Tuning a minibinder against a yippee-like protein

The target is a yippee-like protein from flowering plants (Mesangiospermae): MGRLFLINLEGDFYSCKHCRTHFALEDDVISRSFICRHGMAHLFDKVVNVTFGEKEERMMLSGLKTVVDIFCVACGSILGWRYEVVHEQNQKYKEGKFILEMFKVLGPADNLFLAVQEALAAGSDADD

The starting design is a 76-residue minibinder: SDAEILRMALKGNKFSFDALSYEELARVVQLLLDNGYRDHAERYARKMVEDMSPEELEEIMSKFSEEFAELIRRLQ

Computed backbone of the complex, before any changes:
């Protein structure tokens, strides 16, 4: 079985709800003002530790797009997509950028909370 | 195009596999209103009200028609 090489992000990051694989930094959020079926989505400049599906043309409510789905490299959860081709001139900022659906991920606040809980657990026997 | 957007919006909940910016969703609502599809416009507008903060809603309402703003206010 091959080895999985994961990029570890430092700072405020988004990660997989299922396996905690790191996907993106808060600093790389382009916009938080997107809505999908299951709630909010964010548009990101850069995402790591994902695999890509096949290029597909999709007629979206925002117009015709060519996209590839993105999946967690570790657990295979579908996370969102990368825009490959955007035809509408006022939407060209999306080209090459990533949508992550927020219900699929742990955000920076979630990860900070977990890190604090883990630190408290690691130090609990030192306090007598 | 507007015609393709209308056709998709009238088919129902197809946007479930699409992420729309708040402004793009508002444009769909406005397009539906402009073409007399008030019931469909209301369904999309309810999603806006459910998911957006009051501050975000006010910003969007300032960018679109008074009919749009009245719809949002009614749903709040």
């Amino acid at each position: 079985m091959g080895r999985l090489f994961l990029i570890n992000l430092e700072g405020d990051f988004y990660s997989c709800k299922h396996c905690r694989t790191h996907f993106a930094l808060e600093d790389d959020v382009i916009s938080r003002s997107f809505i999908c079926r299951h709630g909010m989505a964010h548009l990101f400049d850069k995402v790591v530790n994902v695999t890509f599906g096949e290029k597909e043309e999709r007629m979206m409510l925002s117009g015709l797009k060519t996209v590839v789905d993105i999946f967690c490299v570790a657990c295979g959860s579908i996370l969102g997509w990368r825009y490959e081709v955007v035809h509408e001139q006022n939407q060209k900022y999306k080209e090459g950028k990533f949508i992550l659906e927020m219900f699929k991920v742990l955000g920076p606040a979630d990860n900070l909370f977990l890190a604090v809980q883990e630190a408290l657990a690691a130090g609990s026997d030192a306090d007598d | 195009s507007d015609a393709e957007i209308l056709r998709m919006a009238l088919k129902g909940n197809k946007f479930s596999f699409d992420a729309l910016s708040y402004e793009e969703l508002a444009r769909v609502v406005q397009l539906l209103l402009d073409n007399g599809y008030r019931d469909h416009a209301e369904r999309y507008a309810r999603k806006m009200v459910e998911d957006m903060s009051p501050e975000e809603l006010e910003e969007i309402m300032s960018k679109f028609s008074e009919e749009f703003a009245e719809l949002i206010r009614r749903l709040q």

The site on the target includes a loop running from Arg32 to Gly39, a stretch from Arg58 to Gly63, and nearby Trp81 and Lys94. It offers both greasy side chains and backbone groups available for hydrogen bonding. The binder meets it with three helices and the loop between the first two.

All structures here are computer models, and every effect on binding is predicted from them rather than measured. Each variant is made from the running best, and its swaps are carried forward only if it comes out ahead.

1. Benchmarked against the running best, the K47R variant ranks about equally for predicted binding. Lys47, in binder helix 3, hydrogen-bonds to the backbone of target Cys36 and Arg37. Arginine keeps those bonds but loses the packing against target Ile35 and Arg37, suggesting that either long, positive side chain can do the main job.

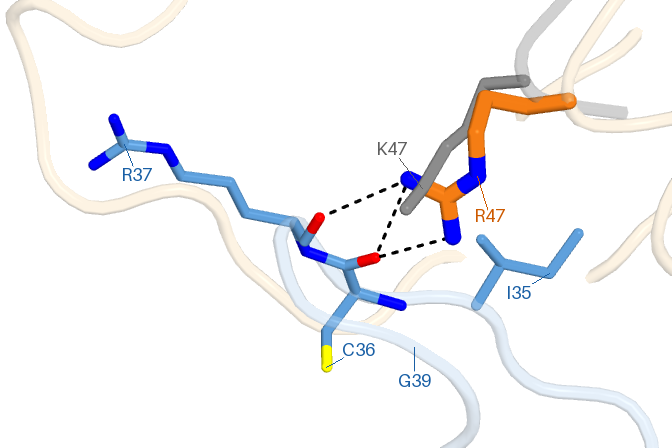
K47R beside target Ile35, Cys36 and Arg37, with the old side chain in gray, the new one in orange and target residues in blue. These views use one predicted model apiece and draw its polar contacts as dashes; only those that persist from model to model count as bonds in the text.

2. S16V+S21I seems to diminish predicted affinity. In the binder's loop, Ser16 grazes target Arg37 and Ser21 rests against target Phe34. Both become greasy, branched residues, but the variant cannot be placed reliably on the target, so its contacts offer no explanation.

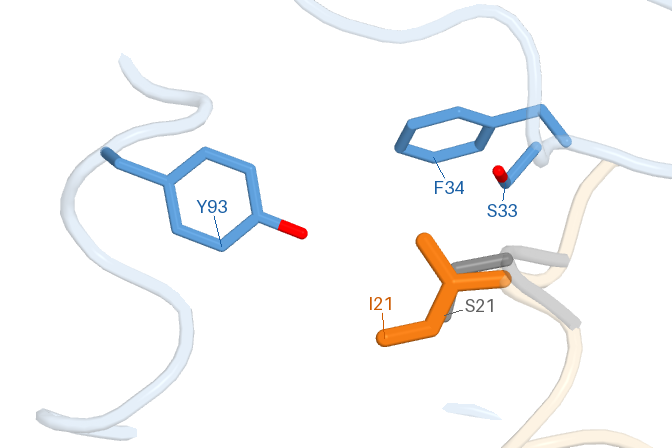
S21I with target Ser33, Phe34 and Tyr93.

3. M8I appears to have little effect on modelled binding. Met8, in binder helix 1, lies against target Met59 and Met60, while isoleucine touches Met59 and Leu61. Exchanging one hydrophobic contact for another looks like an even trade.

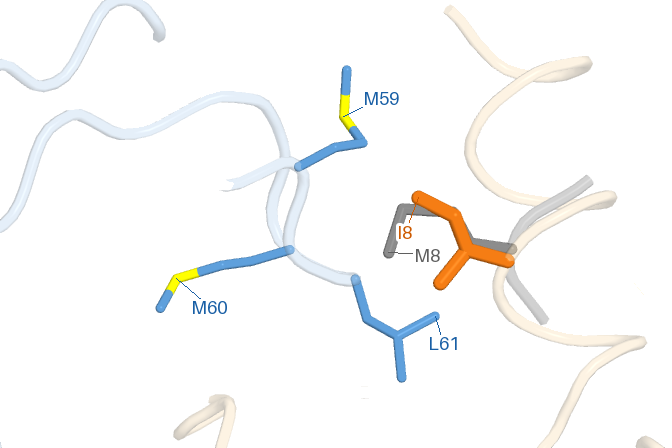
M8I with target Met59, Met60 and Leu61.

4. The D18A+V28T pair compromises predicted affinity. The binder's loop residue Asp18 touches target Met60 and hydrogen-bonds to the backbone of Ser62, while Val28 in binder helix 2 just brushes target Leu61. Alanine's side chain cannot make that bond, a plausible cost, though there is no dependable model of the complex to check.

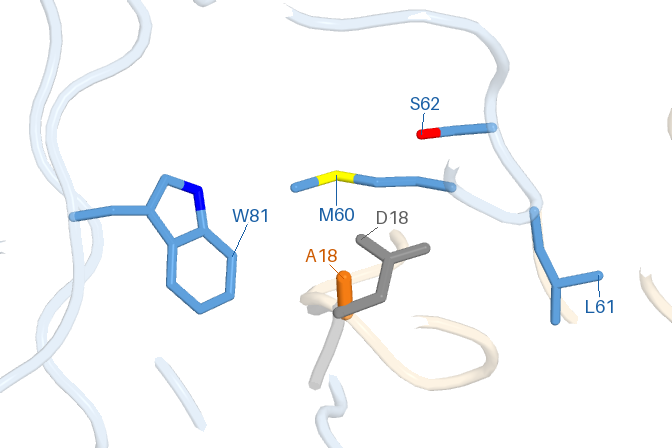
D18A with target Met60, Leu61, Ser62 and Trp81.

5. Against the running best, D18L+Y22H ranks far lower for predicted binding. Binder Tyr22, in helix 2, pairs its backbone with target Ser33 and leans on target Ile35. Histidine offers a smaller ring, and leucine lacks the polar tip of binder Asp18. The variant's position on the target is uncertain, and either swap could be responsible.

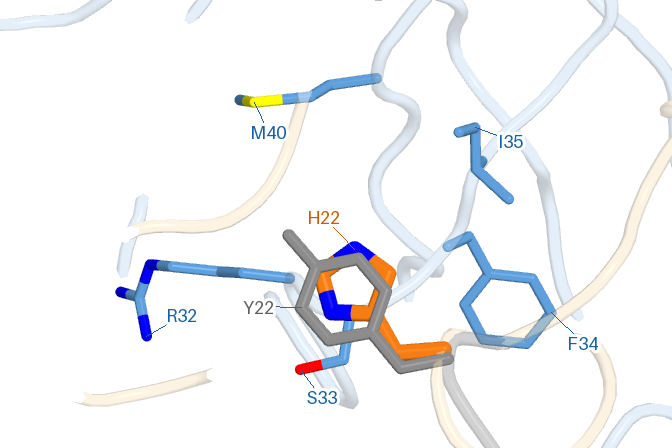
Y22H with target Ser33, Phe34, Ile35 and Met40.

6. A19E+R27Y seems to lower computed affinity. The binder's loop residue Ala19 nestles among target Phe34, Trp81 and Ile99, whereas Arg27 in helix 2 hardly reaches target Asn90. No convincing complex emerges, but forcing a larger, charged glutamate into greasy surroundings is the likelier problem.

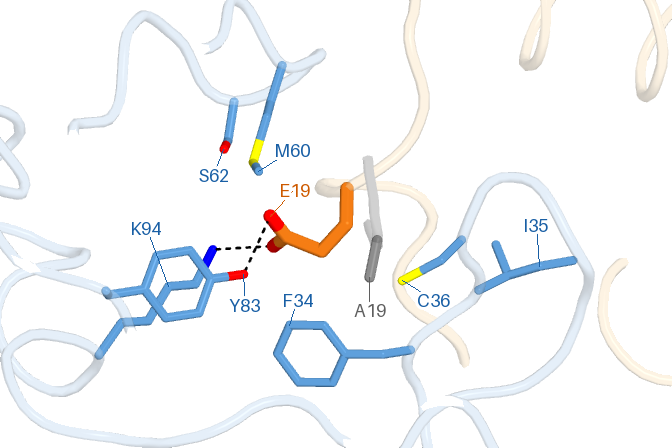
A19E with target Phe34, Cys36, Met60 and Tyr83.

7. F17L+R27Y appears to leave predicted binding about the same. Phe17, in the binder's loop, only skims target Arg37, Met60 and Trp81, and leucine is similarly loose beside Arg37 and Leu61. Binder Tyr27 finds no lasting partner, though Val28 gains contact with target Leu61. That R27Y is tolerated here points further to A19E as the trouble in variant 6.

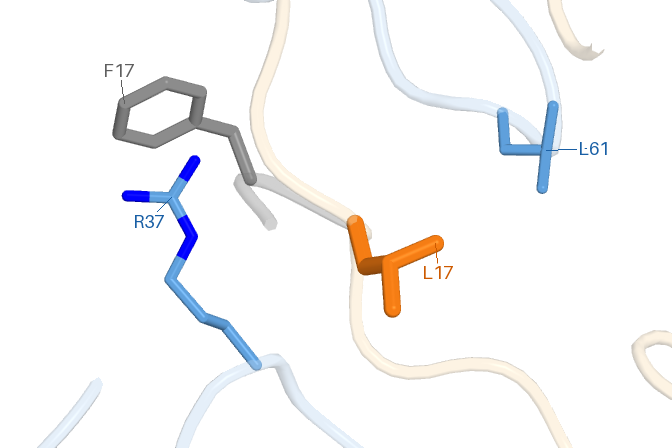
F17L near target Arg37 and Leu61, with the old binder overlaid on the new pose.

8. The D18P swap severely compromises predicted affinity, and this time binder position 18 changes alone. Proline cannot reproduce aspartate's hydrogen bond to target Ser62, and it restricts the loop's backbone. Either could matter, as the modelling settles on no clear arrangement.

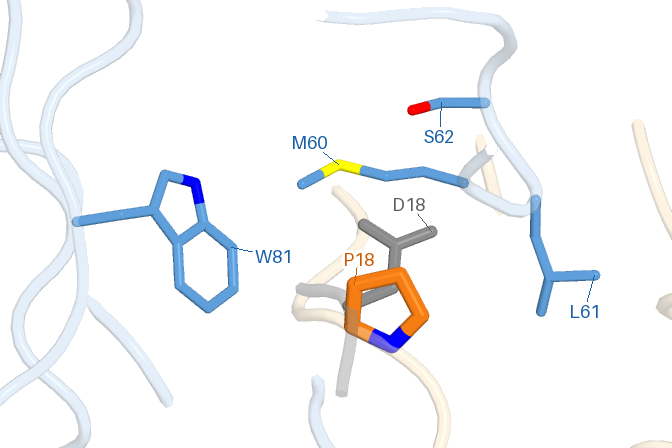
D18P with target Met60, Leu61, Ser62 and Trp81.

9. Benchmarked against the running best, F17G ranks far higher for predicted binding. With the loosely placed ring gone, the backbone of binder Gly17 hydrogen-bonds to target Arg58. Binder Asn13 also meets target Leu61, although Met8, Ala19 and Leu20 in the binder lose some packing. Since leucine brought no evident gain here, glycine's flexibility or tiny size probably lets the loop fit better. F17G is carried forward.

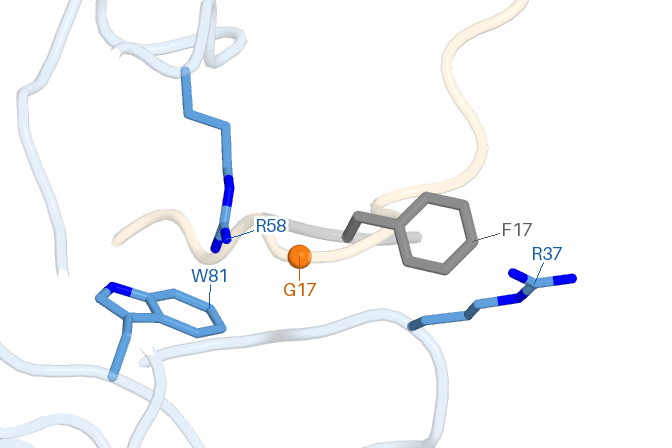
F17G with target Arg37, Arg58 and Trp81.

10. I5T+D51F seems to enhance predicted affinity. In binder helix 3, Phe51 keeps aspartate's contacts with target Ile35 and Gly39 and adds Met40, while position 5 in helix 1 only grazes target Leu61 before and after. A ring plausibly suits this nonpolar patch better than a charge does, but neither swap is tested alone. Both join the running best.

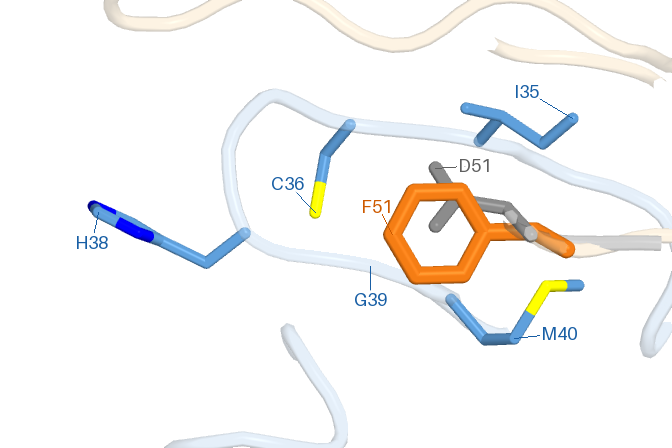
D51F with target Ile35, His38, Gly39 and Met40.

11. S16P+D18R appears to impair modelled binding badly. Binder Asp18, which by now bonds to the backbone of target Leu61, gives way to an arginine that forms a salt bridge with target Asp69 but sits close to positively charged Arg58. Binder Pro16 gains contact with target Leu61, yet Gly17 loses its bond to target Arg58. Repulsion and lost hydrogen bonds may outweigh the additions.

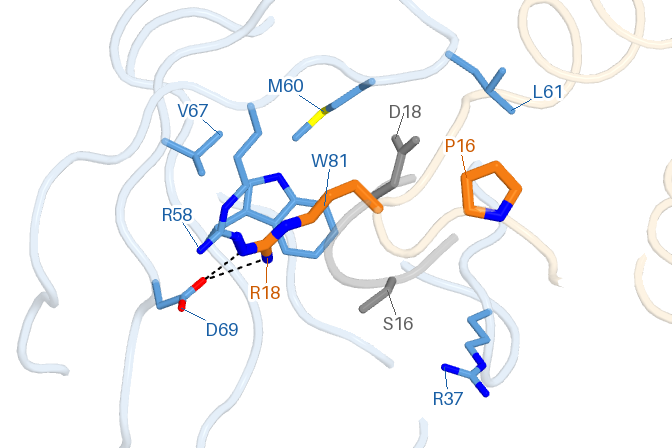
D18R and S16P with target Arg58, Met60, Leu61 and Asp69.

12. The T5V+Y44I pair weakens predicted affinity. Tyr44, in binder helix 3, rests against target Leu61, whereas isoleucine makes no consistent contact. Binder position 5 remains marginal as valine, so losing the tyrosine's reach is the more likely cause.

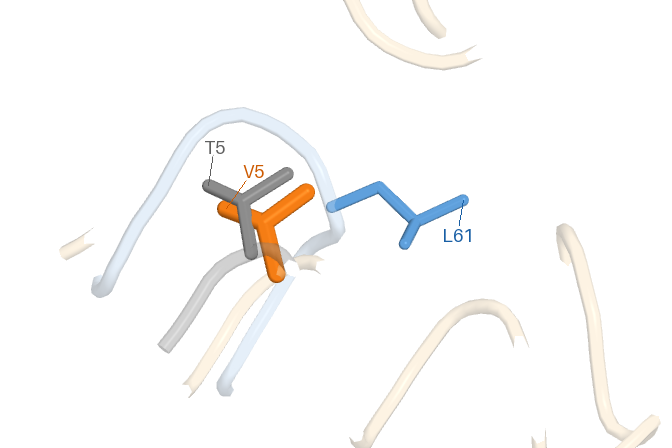
T5V with target Leu61.

13. Compared with the running best, M8R+L20A ranks higher for predicted binding. Binder Arg8 still touches target Met59, reaches Gly63, and hydrogen-bonds to the backbone of Met60 and Leu61, which neither a methionine nor an isoleucine side chain can do. Binder Ala20 gives up leucine's contacts with target Leu61 and Ser62 but keeps its backbone pairing with target Ile35. The new bonds may drive the gain, though alanine could contribute too. Both swaps are kept.

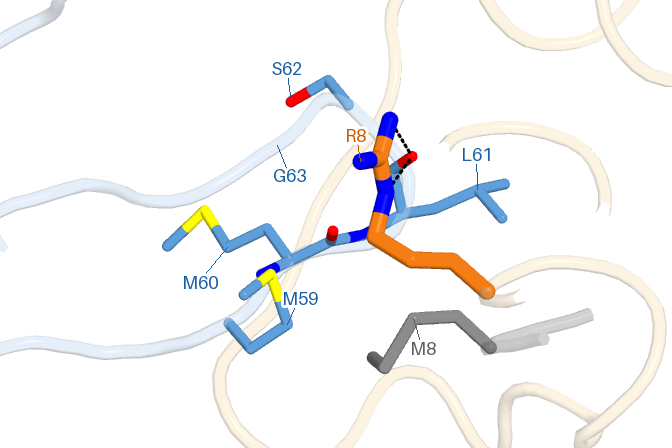
M8R with target Met59, Met60, Leu61 and Gly63.

14. D18F seems to diminish computed affinity sharply. Phenylalanine contacts target Cys36, Arg37 and Leu61 and pairs backbones with Arg37, but aspartate's Met60 contact and Leu61 hydrogen bond disappear. Binder Arg8 also loses its bond to target Met60. Aspartate may hold the loop in an arrangement that extra greasy contact cannot replace.

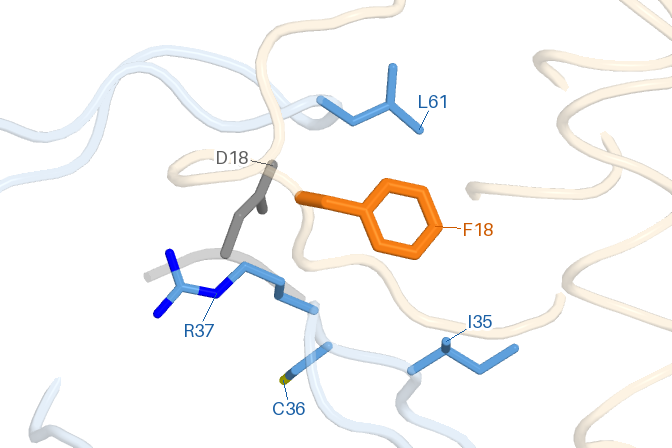
D18F near target Cys36, Arg37 and Leu61, with the old binder overlaid on the new pose.

15. Y44S appears to impair predicted binding greatly. Serine loses the tyrosine's contact with target Leu61, and along the same binder helix, Lys47 and Phe51 lose touch with target Ile35 and His38, respectively. Together with variant 12, this suggests that the large ring helps seat helix 3.

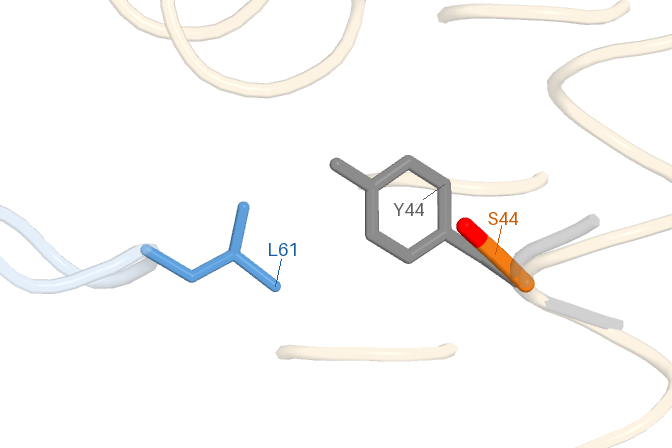
Y44S with target Leu61.

16. The A20G+E24D pair heavily compromises expected affinity. Binder Gly20 retains the backbone bond to target Ile35, and Asp24 in helix 2 retains glutamate's salt bridge to target Lys94, so the local contacts explain little. Farther off, binder Gly17 loses its bond to target Arg58 and binder Asp18 rearranges its contacts. A floppier backbone or a shorter acid might be shifting the loop.

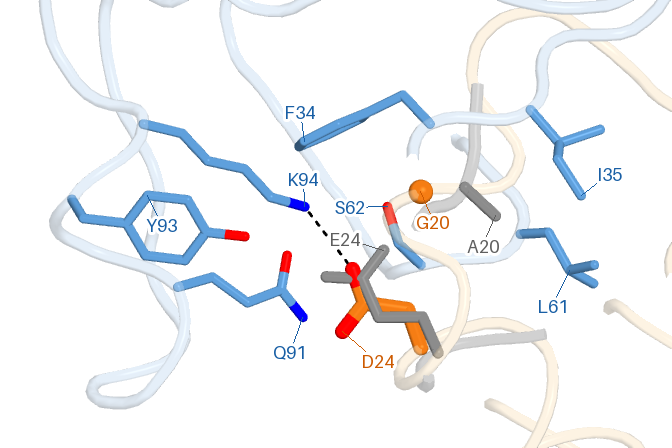
A20G and E24D with target Ile35, Ser62 and Lys94.

17. Benchmarked against the running best, A20L+F51L ranks lower for predicted binding. Binder Leu20 regains target Leu61, while Leu51 trades target His38 for Met40. Binder Arg8, Phe15 and Ala19 all lose some contact. Leucine may crowd the loop at 20 or cover the surface less well than a ring at 51, and this variant cannot separate the two.

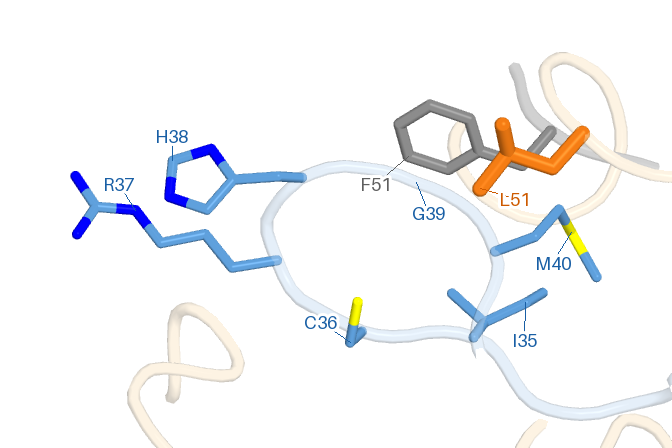
F51L with target Ile35, His38, Gly39 and Met40.

18. N13F+A19F seems to reduce predicted affinity steeply. In the binder's loop, Phe13 loses asparagine's contact with target Leu61 and only brushes Arg37. Binder Phe19 keeps target Cys36 and Trp81 but exchanges Phe34 for Ile35 and Ala41. Binder Phe15 comes away from target Cys36 and Arg37, and Arg8 loses its bond to target Met60, so the added bulk probably displaces the loop.

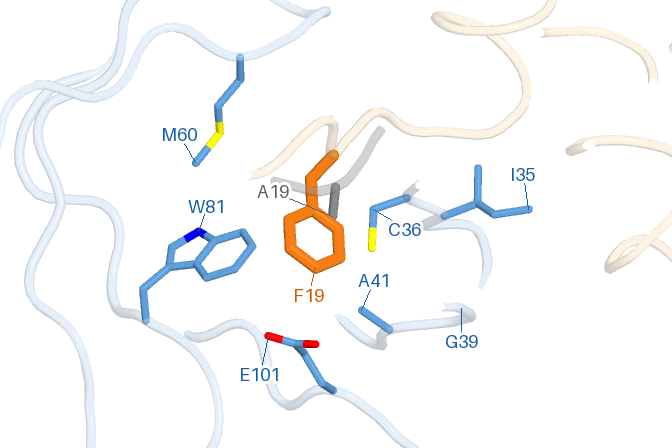
A19F with target Ile35, Cys36, Ala41 and Trp81.

The best design overall is variant 13, which carries I5T+M8R+F17G+L20A+D51F and is predicted to bind far better than the start, with a confidently modelled interface: SDAETLRRALKGNKFSGDAASYEELARVVQLLLDNGYRDHAERYARKMVEFMSPEELEEIMSKFSEEFAELIRRLQ

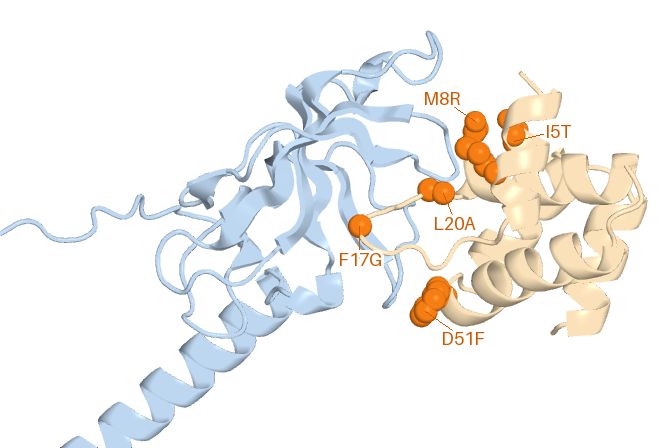
The final complex, with the target in pale blue, the binder in pale orange and side chains that differ from the start as orange spheres.

What does this target want from a binder? The predictions favor a loop of small residues at binder positions 17 to 20. Gly17, the clearest single gain, offers its backbone to target Arg58. Asp18 bonds to the backbone of target Leu61, Ala19 fits against target Phe34, Cys36 and Trp81, and Ala20 pairs backbones with target Ile35.

Around that loop, the models favor aromatic rings on the nonpolar patches: binder Tyr44 on target Leu61, and binder Tyr22 and Phe51 around target Ile35. Long hydrogen-bond donors suit the target's exposed backbone, with arginine at binder position 8 and lysine or arginine at 47. Binder Glu24 supplies the charge partner for target Lys94.

The predictions argue most directly against replacing binder Asp18 or shrinking Tyr44. They also disfavor bulk or charge at binder position 19 and either glycine or leucine at 20, though that evidence comes from paired swaps. Extra contacts are a poor guide on their own, since several variants gain them while disturbing the loop's existing interactions and are predicted to bind much worse.